The target is thiosulfate sulfurtransferase from a Tissierellia bacterium.

Target sequence: MADVEDVKKAINNKNQVIVDSRVAERYRGEIEPIDKVPGHIPSAVNFPWTDLARFYEDYDESKIKEHYKDLAGYDKIIVHCGSGITPTVNLLFMEAAGLSPIFYVGGYSDWISYEDNEVVKEI

Starting binder: NEEKKEKEKIKHMIRLIKKLLELAYKYLKELKKKKPSPRTKFQIKEAEEAIPFFEKFLEFLQKRQ

Every structure and outcome here is a computational prediction, with nothing measured in a lab.

The first variant makes the binder substitution F53A, removing a helix 2 ring that rests against the target's L52, A53, Y56 and V89. The predicted effect is negative. Alanine reaches only Y56, and although the binder's K56 and F60 pick up target E57, that apparently cannot replace the lost nonpolar packing in this design.

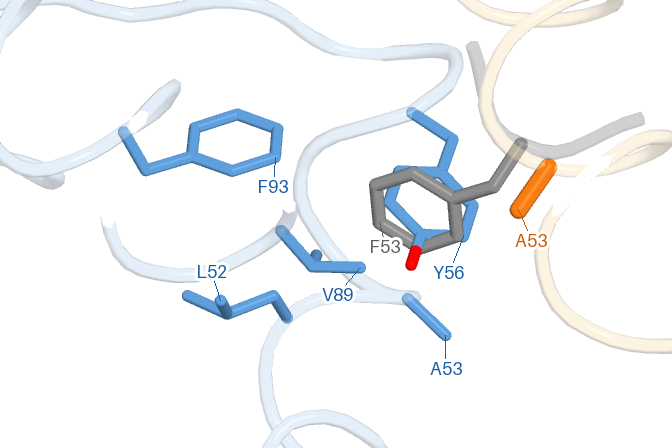
F53A beside target L52, A53, Y56 and V89, with the old side chain gray, the new one orange and target residues blue. In every panel, a dashed line is a polar contact in that particular model; the text goes by what most predictions agree on, which may be fewer bonds.

E46Y puts tyrosine in place of a helix 2 glutamate that touches target T86. Predicted binding is far weaker, and the binder can no longer be placed reliably. The ring may be too bulky here, but there are no trustworthy contacts to confirm it.

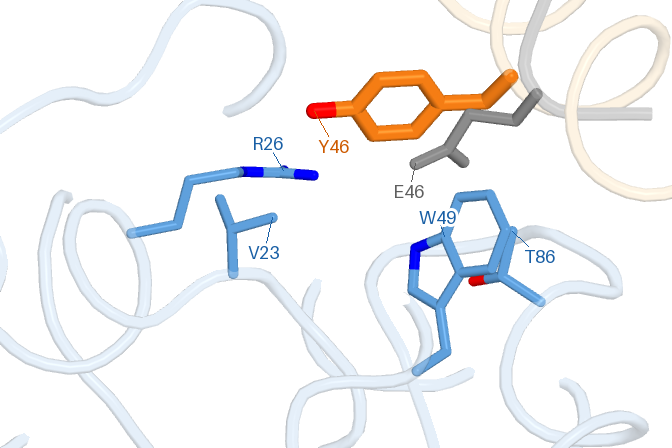
E46Y with target V23, R26, W49 and T86.

Also on helix 2, R39 lies against the target's I34, forms a salt bridge with D35 and hydrogen-bonds to S83 and S109. Substituting it as R39T is predicted to be very damaging. Only the I34 contact survives, probably because threonine has neither the charge nor the reach to serve those polar partners.

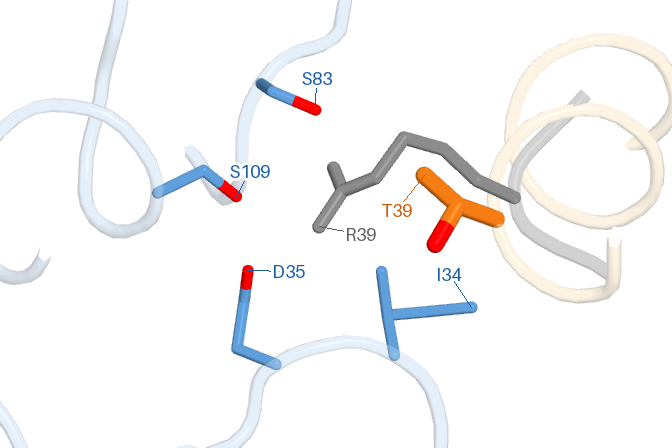
R39T with target I34, D35, S83 and S109.

The next variant combines L16V on helix 1, where leucine meets target L91, L92 and E95, with F42W on helix 2, where phenylalanine meets target R26, P33 and I34. The modelled interface deteriorates sharply. No dependable binding arrangement emerges, and the blame cannot be assigned to either substitution.

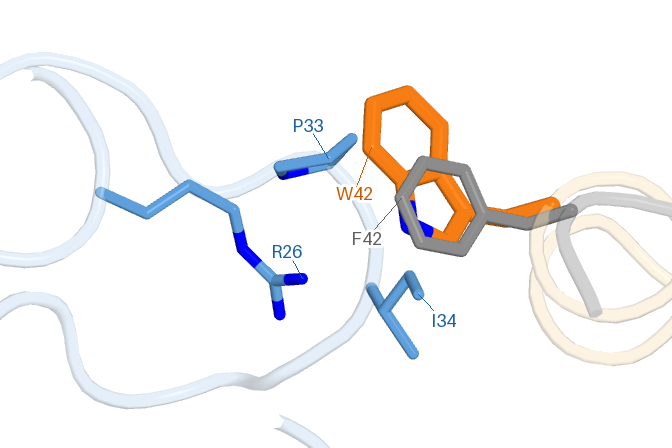
F42W with target R26, P33 and I34.

K9R changes a helix 1 lysine that touches the target's E61 and A96, making a salt bridge to the first and a hydrogen bond to the backbone of the second. Predicted binding is weaker. Arginine keeps just the salt bridge, and the binder's R39 loses its contact with target I34. Lysine's shape seems to matter along with its charge.

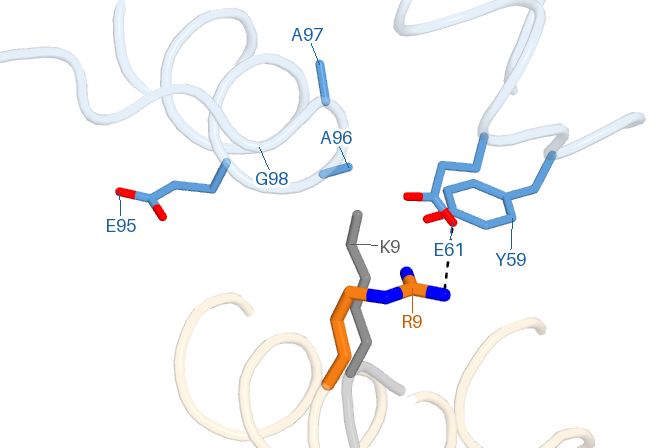
K9R with target E61, E95 and A96.

K9I removes the amine that engages target E61 and A96, while F42W enlarges the ring beside target R26, P33 and I34. Together their predicted effect is strongly negative, leaving the binder's position uncertain. Both variants containing F42W fare badly, which casts suspicion on tryptophan without isolating it.

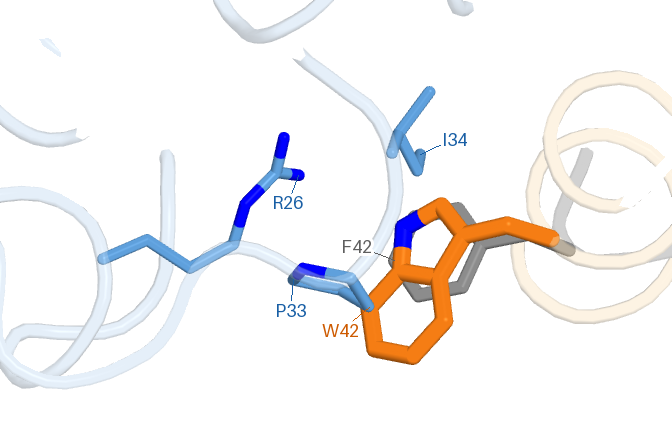
F42W beside the target's R26, P33 and I34.

R39M offers a long, uncharged side chain in place of the arginine that engages target I34, D35, S83 and S109. The modelled interface deteriorates. Methionine retains only I34, and the binder's F42 slips off target P33. The loss is smaller than with threonine, suggesting that length helps but cannot stand in for arginine's polar bonds.

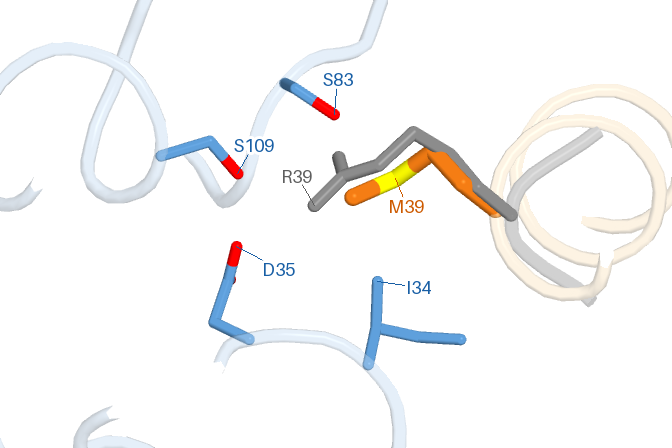
R39M with target I34, D35, S83 and S109.

A50V enlarges a helix 2 alanine whose only target contact is W49. The substitution is predicted to be advantageous, and this variant becomes the running best. Valine touches target W49, I85, T86 and V89, although the binder's R39 loses its packing against I34. The two extra methyl groups probably fill a largely nonpolar hollow.

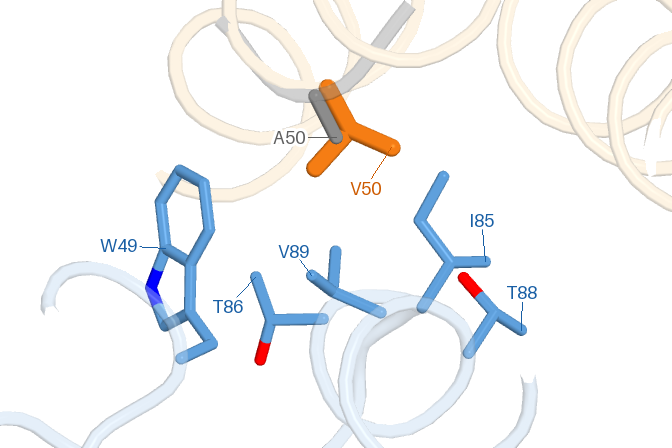
A50V with target W49, I85, T86 and V89.

On that background come L20Y and F57T. The helix 1 leucine contacts target T88 and L92, and the helix 2 phenylalanine contacts target Y56, Y59, L92 and F93. Predicted binding is stronger, so both substitutions join the running best. Tyrosine adds target L91, while threonine keeps only Y59. Elsewhere, the binder's H12 gains a hydrogen bond to target E95, R39 recovers target I34, and Y27 leaves target G84. Broader coverage by tyrosine could explain the gain, but neither substitution is tested alone.

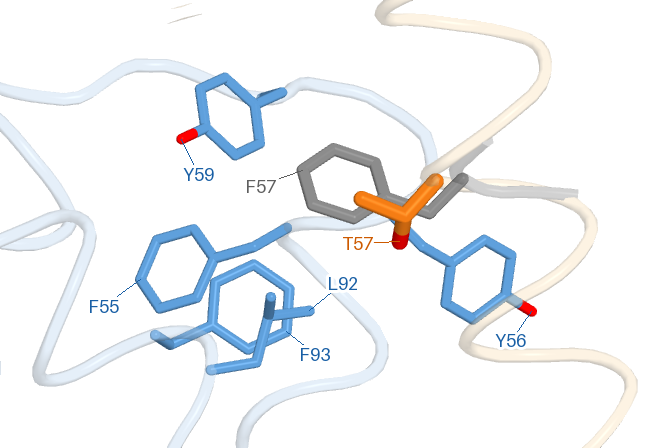
F57T with target Y56, Y59, L92 and F93.

Y20V then shrinks the tyrosine spanning target T88, L91 and L92. The predicted effect is large and negative. Valine only grazes T88, so it is probably too short for a surface that both leucine and tyrosine reach.

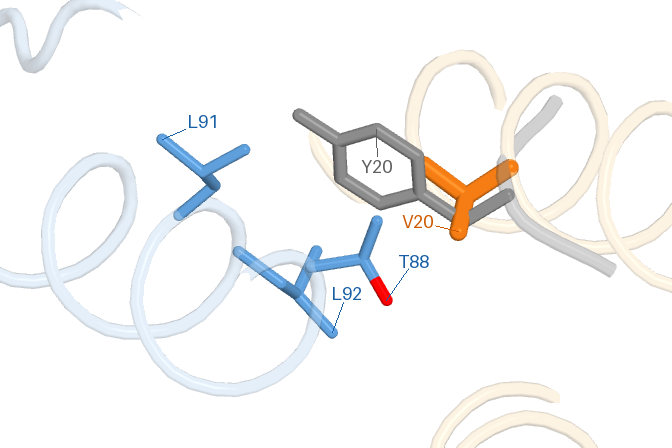
Y20V with target T88, L91 and L92.

E49Q neutralizes a helix 2 glutamate lying against target W49. It is predicted to be tolerated, with no clear gain, and is not carried forward. Glutamine makes the same contact, which suggests that charge matters little here.

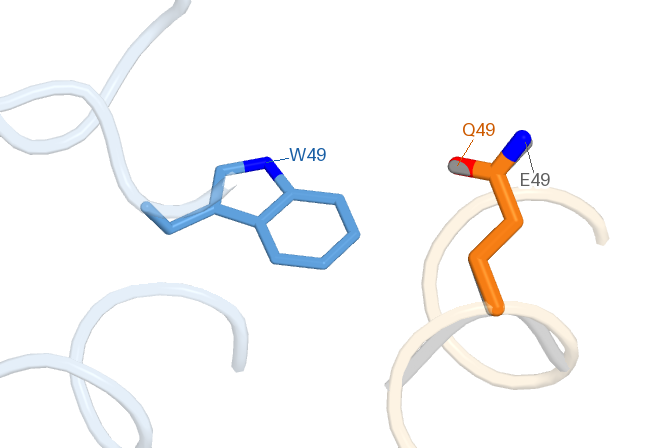
E49Q with target W49.

In the running best, the binder's L16 touches target L92 and E95. With L16W, predicted binding is weaker. Tryptophan holds only E95, and other helix 1 residues suffer too: K9 loses its hold on target A96, and H12 its hydrogen bond to target E95. The large ring may keep this stretch of helix from settling close.

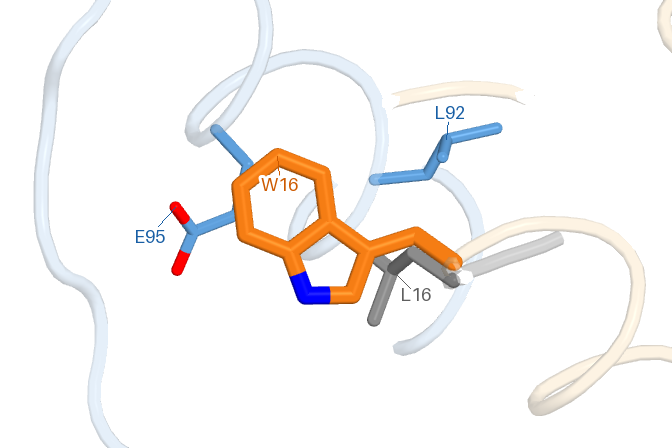
L16W with target L92 and E95.

F60K swaps a helix 2 ring resting on target Y59 for a charged side chain. Predicted binding is essentially unchanged, and the running best keeps F60. Lysine forms a salt bridge with target E57 and a hydrogen bond to its backbone, while the binder's R64 bonds to the backbone of target Y59. These polar gains plausibly offset the lost aromatic packing.

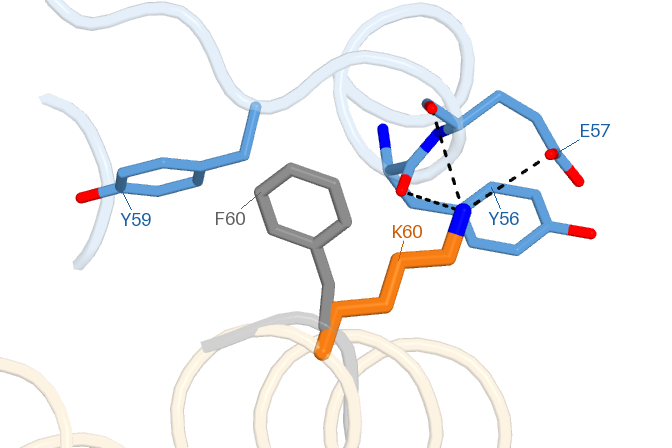
F60K with target Y56, E57 and Y59.

Y27F removes a hydroxyl from a helix 1 ring touching target I85, and F53Y adds one to the ring touching target W49, A53, Y56 and V89. The pair's predicted effect is neutral, and neither is kept. Both rings retain their partners, with F27 adding target G84. The hydroxyls may be unimportant, or their effects may cancel.

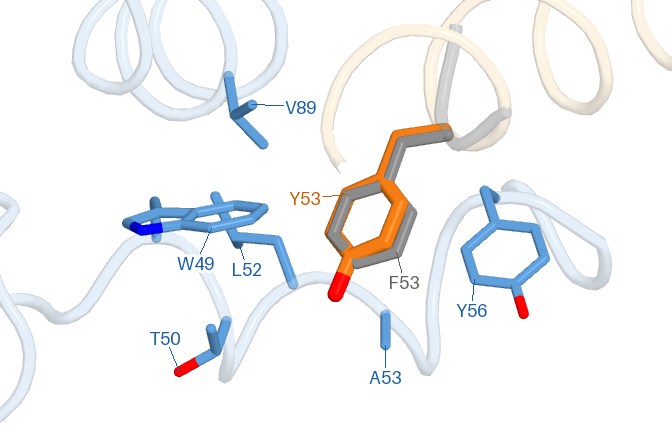
F53Y with target W49, A53, Y56 and V89.

F42Y and F54M alter two helix 2 phenylalanines, the first against target R26, P33 and I34, the second against target T88, V89 and L92. This combination is predicted to be damaging. Tyrosine preserves its contacts, but methionine misses L92, and the binder's H12 loses its bond to target E95. Poorer coverage of L92 is a plausible cause, though F42Y may contribute.

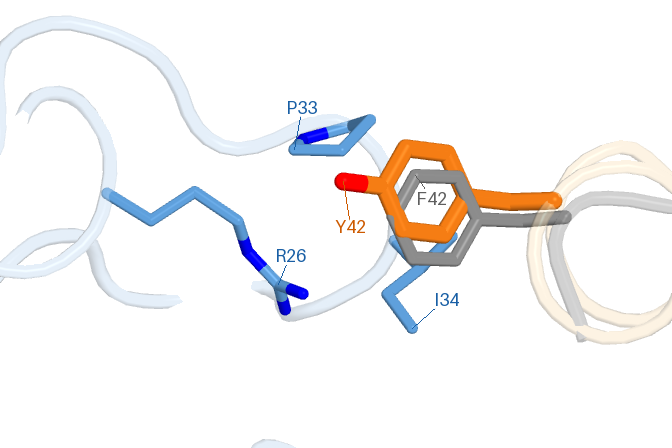
F42Y with target R26, P33 and I34.

F53A is now tried in the design carrying A50V, L20Y and F57T, where the ring touches target W49, A53, Y56 and V89. The modelled interface improves, making this the running best. Alanine again reaches only Y56, and the binder's K56 gains target E57. This time, the binder's T57 trades target Y59 for F93 and forms a backbone-to-backbone hydrogen bond with target Y56.

The same substitution hurt the starting design, so its surroundings matter. Perhaps V50, already covering target W49 and V89, makes the ring dispensable, while small residues at binder positions 53 and 57 let the backbones approach.

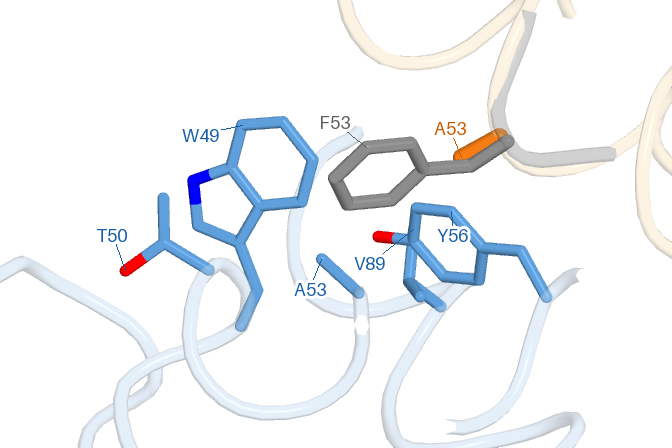
F53A with target W49, A53, Y56 and V89.

E55L replaces a helix 2 glutamate that has no consistent contact with the target. Predicted binding stays about the same, and the substitution is left out. Leucine finds no lasting partner either, presumably because this position lies outside the interface.

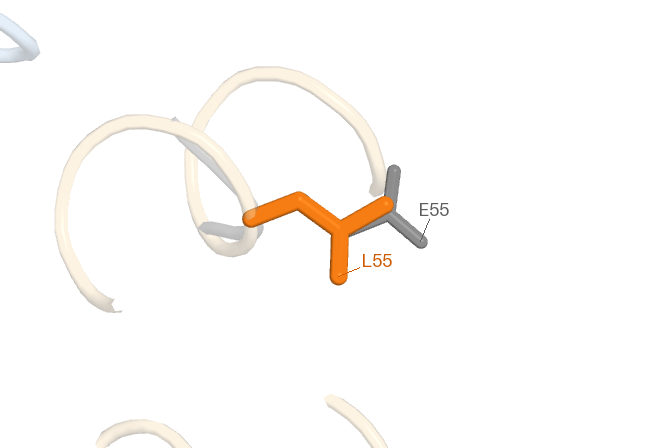
E55L, with no target residue near enough to draw.

The overall best design carries L20Y, A50V, F53A and F57T. Its interface is modelled with confidence, and its predicted binding is far stronger than that of the starting binder.

Final binder: NEEKKEKEKIKHMIRLIKKYLELAYKYLKELKKKKPSPRTKFQIKEAEEVIPAFEKTLEFLQKRQ

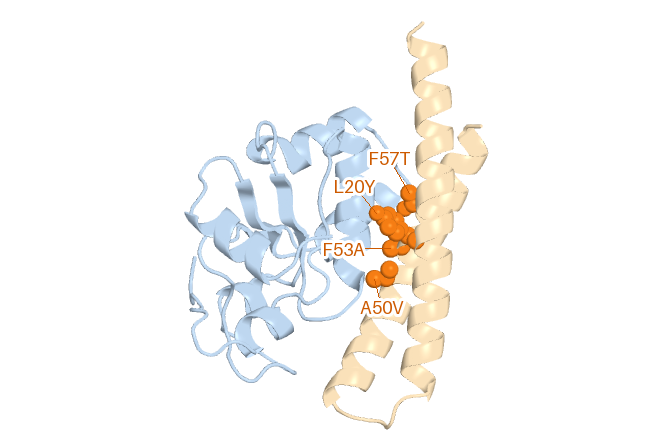
The final complex, with the target pale blue, the binder pale orange and the side chains that differ from the start as orange spheres.

Against this target, the predictions favor a closely fitted nonpolar core. Valine suits binder position 50, among target W49, I85, T86 and V89. Position 20 needs enough reach to cover target T88 and L92, which tyrosine has and valine lacks. Leucine is preferred to tryptophan at 16, and phenylalanine remains the best-supported choice at 42 and 54, although those two were changed only in paired substitutions.

Around that core, the predictions favor specific polar anchors: arginine at binder position 39 for target D35, S83 and S109, and lysine at 9 for target E61 and the A96 backbone. They argue against replacing either anchor, or exchanging the glutamate at 46 for tyrosine, while binder positions 49, 55 and 60 are more forgiving. At 53, they favor alanine once Y20, V50 and T57 are in place, but the phenylalanine ring in the starting design.